# Tuning a minibinder against a DUF4298 protein

The target is a DUF4298 domain-containing protein from Neisseriaceae: MQDKINQIQDLYRQWQQLQPKLAQAQQDWQQSCAIMQQLNDFYFDGEYREFYEAIENGAKVDLTTQGEYSVMSEDALWNAFHEHQHMAWQRLRSAMAELDPEQ

The starting design is a 91-residue minibinder: ETIKELVEKAKKIIERIEEIIEEKGLDDSEYKNIIYNAEIIVDAAEVLVKALENGLPLGFKGFFGSVEDAKEQLRELIDILERLLRILESQ

Computed backbone of the complex, before any changes:
Amino acid sequence: MQDKINQIQDLYRQWQQLQPKLAQAQQDWQQSCAIMQQLNDFYFDGEYREFYEAIENGAKVDLTTQGEYSVMSEDALWNAFHEHQHMAWQRLRSAMAELDPEQ
Amino acid sequence: ETIKELVEKAKKIIERIEEIIEEKGLDDSEYKNIIYNAEIIVDAAEVLVKALENGLPLGFKGFFGSVEDAKEQLRELIDILERLLRILESQ
Repeated sequence: MQDKINQIQDLYRQWQQLQPKLAQAQQDWQQSCAIMQQLNDFYFDGEYREFYEAIENGAKVDLTTQGEYSVMSEDALWNAFHEHQHMAWQRLRSAMAELDPEQ
Repeated sequence: ETIKELVEKAKKIIERIEEIIEEKGLDDSEYKNIIYNAEIIVDAAEVLVKALENGLPLGFKGFFGSVEDAKEQLRELIDILERLLRILESQ
């Protein structure tokens, strides 16, 4: 009896310690979504293509970064959209698995 | 079904779920988080529809390389949304 109570108490403590981390992750996710909306607007509403063509035609801009790919590269924003979509699906499927376990 | 038809079907189910969430006071629940992510998926599909209607070559390759892949993802989303609706209607 005592060993089982101790085991369950330890599991409950681990669960409690995870809750603030999960809450922070959800806030970070929502911030990521707000940022992604602005990247989507730039990429799909015409400015990305306009700037890309201008650079190809000799416009002088500084595309140096802090170690990440340039947003004016062909794939950086496109890969970001793909990765963001993958995460949205993963979060959605994981939440549904918890709420509606398959039977 | 076209991608546009699937998008509209998903939106109608999302609207119905949001109405139930509001009526039952579930705004701070995991159901709201699921709908938040579902809307991200639908928005990406709308971008693809707009690109196709304007004759542009590709939308998202992450929406996964073809019109048929996008349709299959939307069908999976609709199935998930219908399951969520049934859960909410049972409470």

The binder lays helices 2 and 3 across a helical face of the target. Its Ile34, Ile41, Leu77 and Ile80 cover a hydrophobic strip that includes target Trp89, Leu92 and Met96, while Phe60, in the loop between these helices, reaches target Phe44.

Every structure and binding outcome here comes from computation, not measurement. Each variant mutates the parent sequence, the best binder so far. Residues belong to the binder unless marked as the target's.

## 1. R83W

Against the parent sequence, R83W likely loses on predicted binding. Arg83 in helix 3 touches target Met96 and forms a salt bridge with target Asp100. Tryptophan reaches both but cannot pair charges, which may explain the loss.

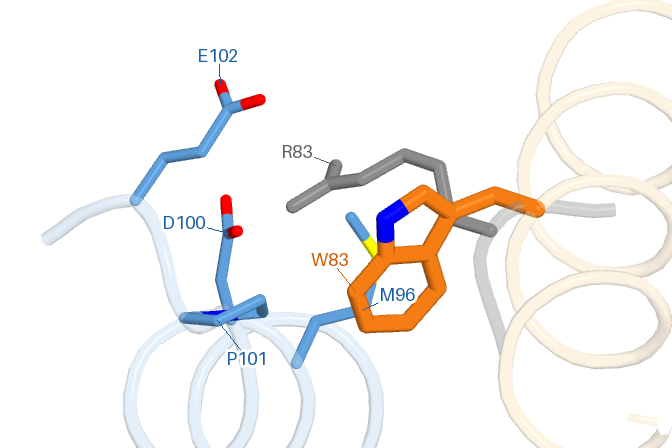
R83W near target Met96 and Asp100, with the old side chain gray, the new one orange and target residues blue. These views use one predicted model apiece and draw its polar contacts as dashes; the text goes by what most predictions agree on, which may be fewer bonds.

## 2. E30Y+I40S

With E30Y+I40S, predicted binding suffers. In helix 2, Tyr30 keeps contact with target Ala95 and adds target Leu99, but Ser40 only grazes target Ala88, where isoleucine rests. Lost hydrophobic bulk is a plausible cause, though neither mutation is tested alone.

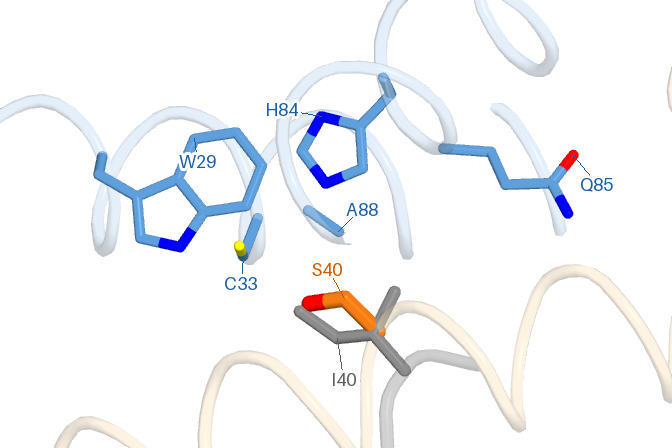
I40S near target Cys33, His84 and Ala88.

## 3. Y36I+E76Q

Y36I+E76Q seems neutral for modelled binding. Ile36 in helix 2 largely gives up tyrosine's contacts with target Gln30 and Cys33. In helix 3, Gln76 replaces a salt bridge to target Arg93 with a hydrogen bond and leaves target Trp89. The pair is tolerated but not kept.

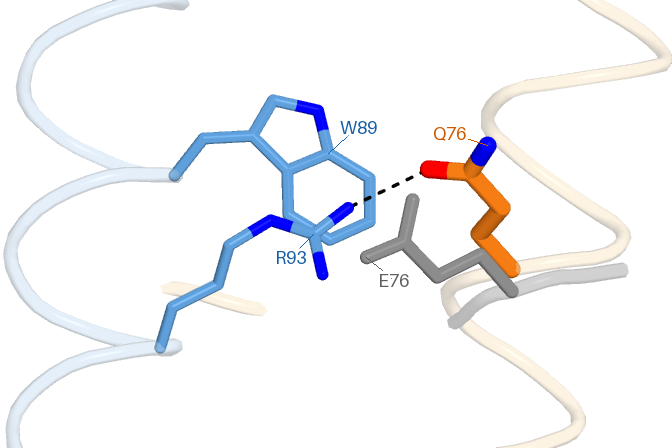
E76Q beside target Trp89 and Arg93.

## 4. L77I

Under L77I, computed binding deteriorates. Both isomers touch target Trp89 from helix 3, and contacts elsewhere are both gained and lost, leaving no clear explanation.

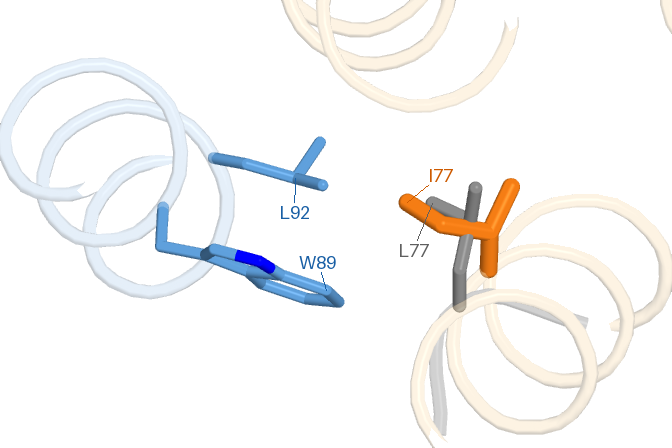
L77I beside target Trp89 and Leu92.

## 5. E30M

E30M likely ties with the parent sequence on predicted binding. Methionine meets target Leu99 in place of target Ala95, apparently an even trade, so Glu30 stays.

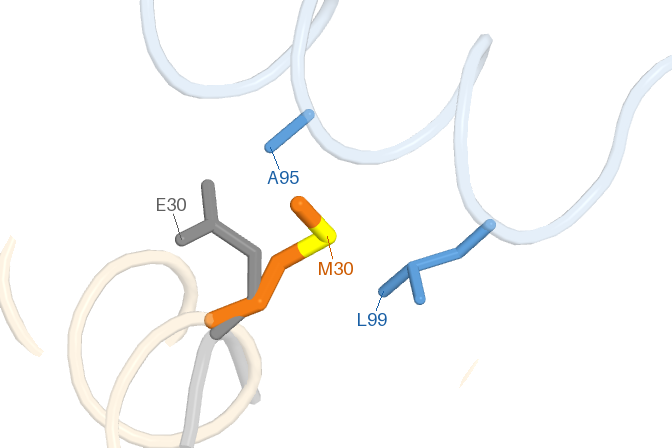
E30M near target Ala95 and Leu99.

## 6. Y31F+N37M

With Y31F+N37M, binding is expected to suffer. In helix 2, Phe31 nearly loses tyrosine's contact with target Leu99. Met37 lies against target Arg91 and Leu92 but forfeits asparagine's hydrogen bond to target Trp29. Either change could be responsible.

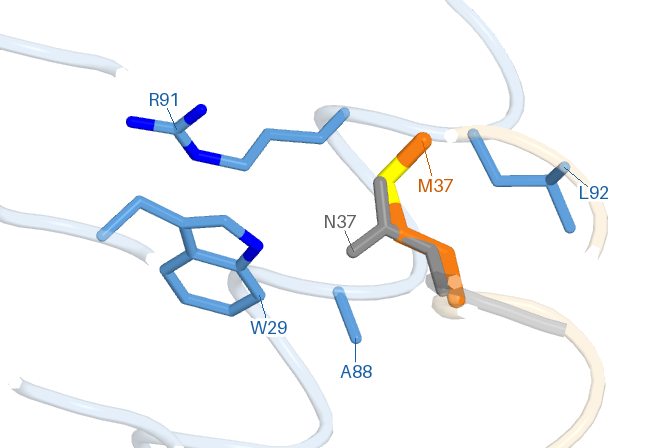
N37M among target Trp29, Arg91 and Leu92.

## 7. K61A+F63Y

K61A+F63Y seems to help predicted binding. In the loop, Lys61 and Phe63 hardly reach the target. Now Ala61 sits against target Phe44, while Tyr63 contacts target Phe44, Phe81 and Gln85 and hydrogen-bonds to target Asn40. A ring tipped with a hydroxyl appears well suited to this aromatic patch and its polar edge. Both mutations enter the parent sequence.

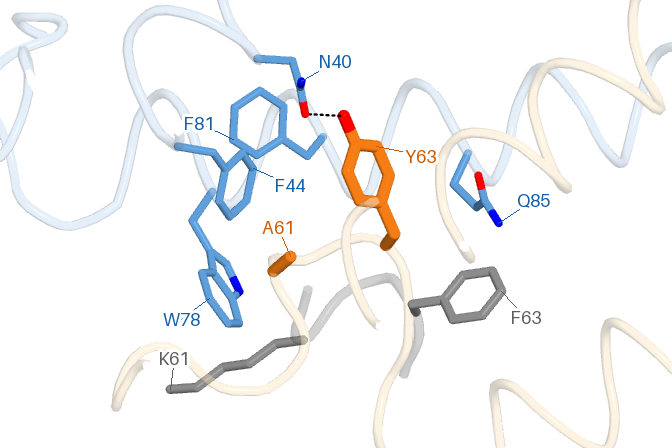
K61A+F63Y with target Asn40, Phe44, Phe81 and Gln85.

## 8. I41M

Under I41M, modelled binding deteriorates sharply. Ile41 in helix 2 leans on target Trp89. Methionine also reaches target Ala88 and Leu92, but Leu77 loses target Trp89 and Ala61 loses target Phe44. The longer side chain may disturb how the binder sits.

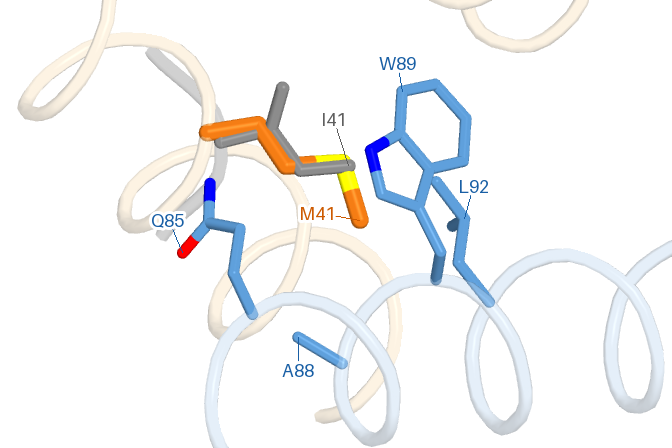
I41M among target Ala88, Trp89 and Leu92.

## 9. L58V

Against the parent sequence, L58V is a likely tie on computed binding. Leu58 in the loop only brushes target Tyr43 and Trp78, and valine makes no lasting contact, so there seems little to lose. Leucine stays.

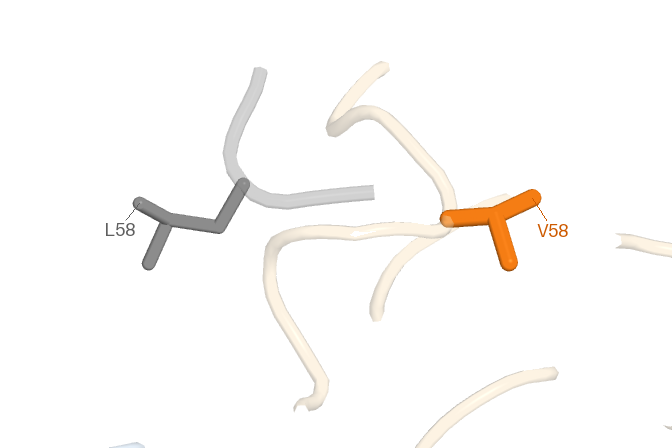
L58V, with the old binder laid onto the new pose and no target residue close enough to draw.

## 10. I40L+I41W

With I40L+I41W, predicted binding suffers greatly. The two isoleucines cover target Trp29, Ala88 and Trp89, whereas the variant cannot be placed reliably. Crowding by tryptophan is conceivable, but there are no dependable contacts to show it.

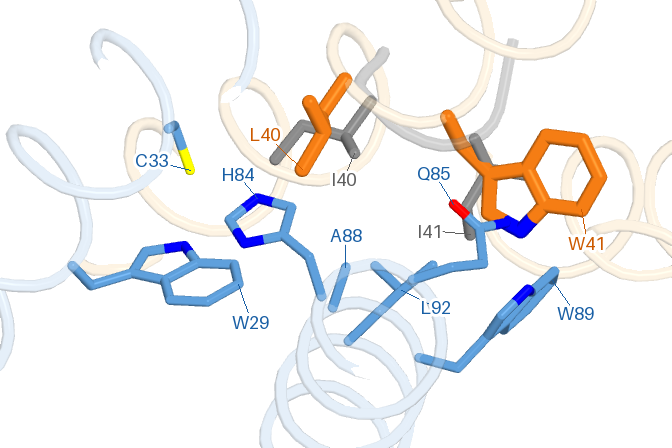
I40L+I41W with target Trp29, Ala88 and Trp89.

## 11. N37F

N37F seems to hurt modelled binding badly. Phenylalanine touches target Trp29, Arg91 and Leu92, but the hydrogen bond to target Trp29 disappears, as it does with methionine. This suggests that a small polar partner suits the site better than hydrophobic bulk.

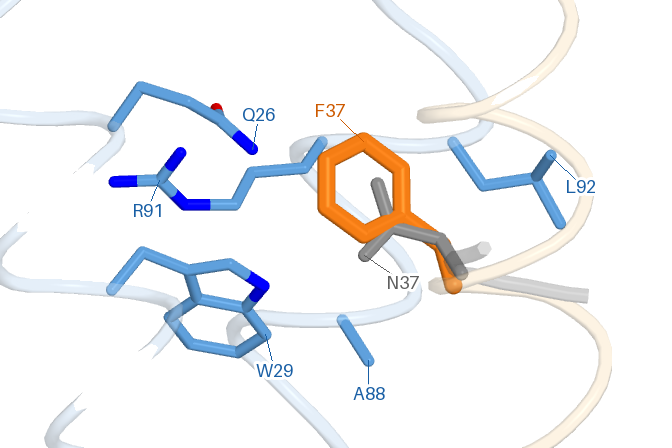
N37F among target Trp29, Arg91 and Leu92.

## 12. L58R+Q73F

Under L58R+Q73F, computed binding deteriorates. Arg58 turns a marginal contact into a salt bridge with target Glu56. In helix 3, Phe73 stays against target Trp89 but loses glutamine's hydrogen bonds to target Gln85 and Trp89. Those losses, along with lost loop contacts, may outweigh the new charge pair.

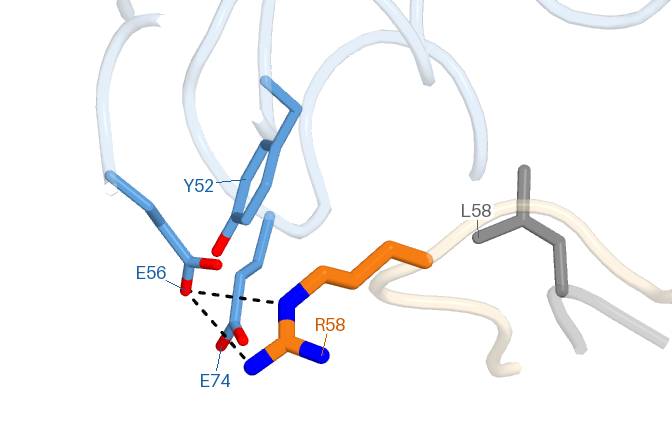
L58R near target Tyr52, Glu56 and Glu74, with the old binder laid onto the new pose.

## 13. N33E

Against the parent sequence, N33E likely wins on predicted binding. Asn33 in helix 2 only skims target Gln26. Glutamate settles against target Arg91 and Ala95 and forms a salt bridge with the arginine, probably putting an underused position to work. N33E is carried forward.

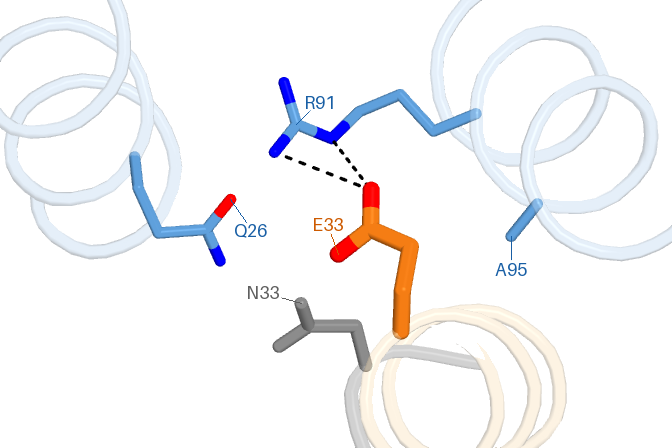
N33E with target Gln26, Arg91 and Ala95.

## 14. G62P

With G62P, binding is expected to suffer. Proline presses against target Trp78 and Phe81, which glycine scarcely touches, but neighboring Ala61 loses target Phe44. The loop may need glycine's backbone freedom.

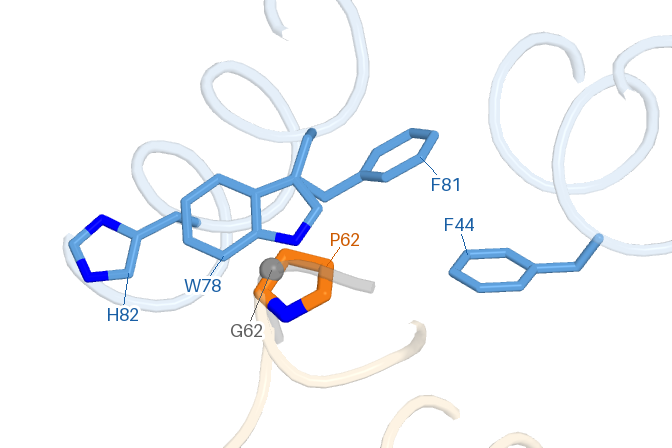
G62P near target Phe44, Trp78 and Phe81.

## 15. Y36F

Y36F seems neutral for computed binding. Either ring rests against target Trp29 and Cys33, suggesting that this hydroxyl contributes little. The parent sequence keeps tyrosine.

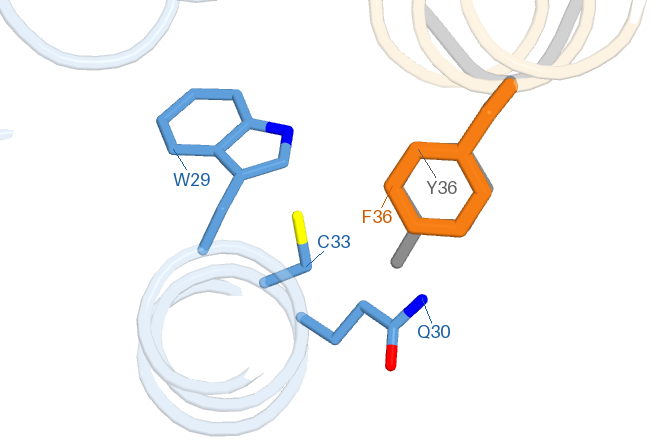
Y36F beside target Trp29, Gln30 and Cys33.

## 16. A61W+G62S

Under A61W+G62S, modelled binding falls steeply. Alanine's contacts with target Tyr43 and Phe44 vanish, and both new residues merely graze target Trp78. Added bulk, the loss of glycine or both may unseat the loop.

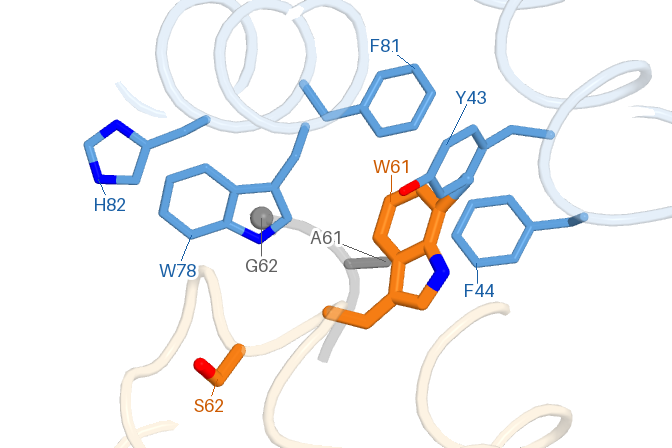
A61W+G62S near target Tyr43, Phe44 and Trp78.

## 17. Q73M

Q73M likely loses to the parent sequence on predicted binding. Like phenylalanine earlier, methionine keeps contact with target Trp89 but drops the hydrogen bonds to target Gln85 and Trp89. This single mutation strengthens the case for glutamine's amide.

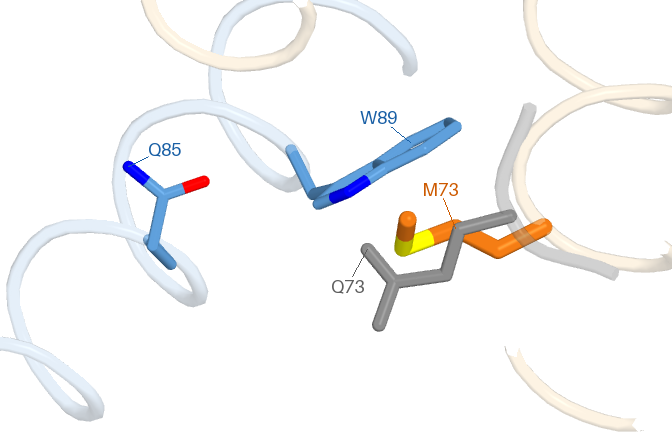
Q73M beside target Gln85 and Trp89.

## 18. Y63F

With Y63F, computed binding suffers greatly. The ring still meets target Phe44 and Phe81, but loses the hydrogen bond to target Asn40 and the contact with target Gln85. This reversion isolates the hydroxyl and suggests that it matters to the gain in variant 7, although K61A's share remains unresolved.

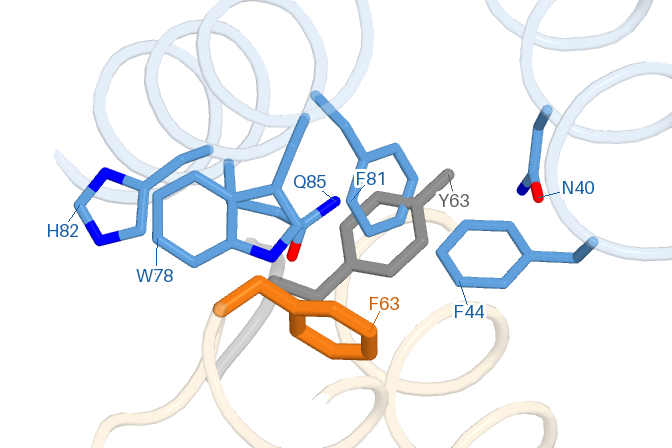
Y63F among target Asn40, Phe44, Phe81 and Gln85.

## The resulting design and what the target wants

The best design carries N33E+K61A+F63Y. It has a confidently modelled interface and is predicted to bind far better than the start.

Its sequence is: ETIKELVEKAKKIIERIEEIIEEKGLDDSEYKEIIYNAEIIVDAAEVLVKALENGLPLGFAGYFGSVEDAKEQLRELIDILERLLRILESQ

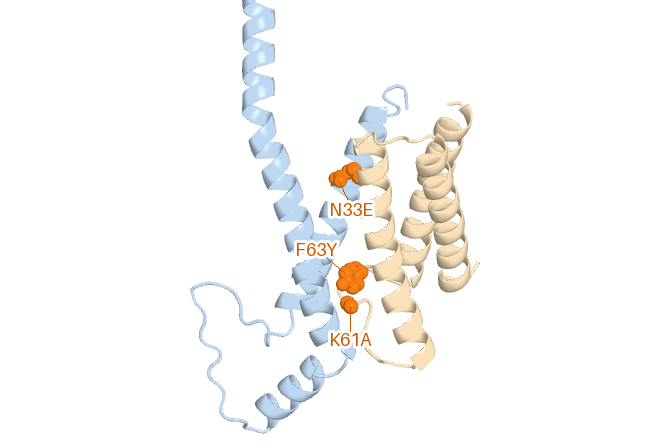
The whole final complex, with the target pale blue, the binder pale orange and side chains that differ from the start as orange spheres.

The predictions favor aliphatic side chains of the original shapes against target Trp29, Ala88 and Trp89: Ile41, Leu77 and, on less direct evidence, Ile40. Around them they favor specific hydrogen bonds, from Asn37 to target Trp29, Tyr63 to target Asn40, and Gln73 to target Gln85 and Trp89. They also favor complementary charges, with Glu33 facing target Arg91 and Arg83 facing target Asp100, and small loop residues at 61 and 62 beside the target's aromatic patch.

Positions 30, 36, 58 and 76 appear to tolerate some change. The predictions argue against lengthening residue 41, enlarging or stiffening the small loop residues, and trading the favored polar partners for hydrophobic side chains, even when the replacement touches more of the target.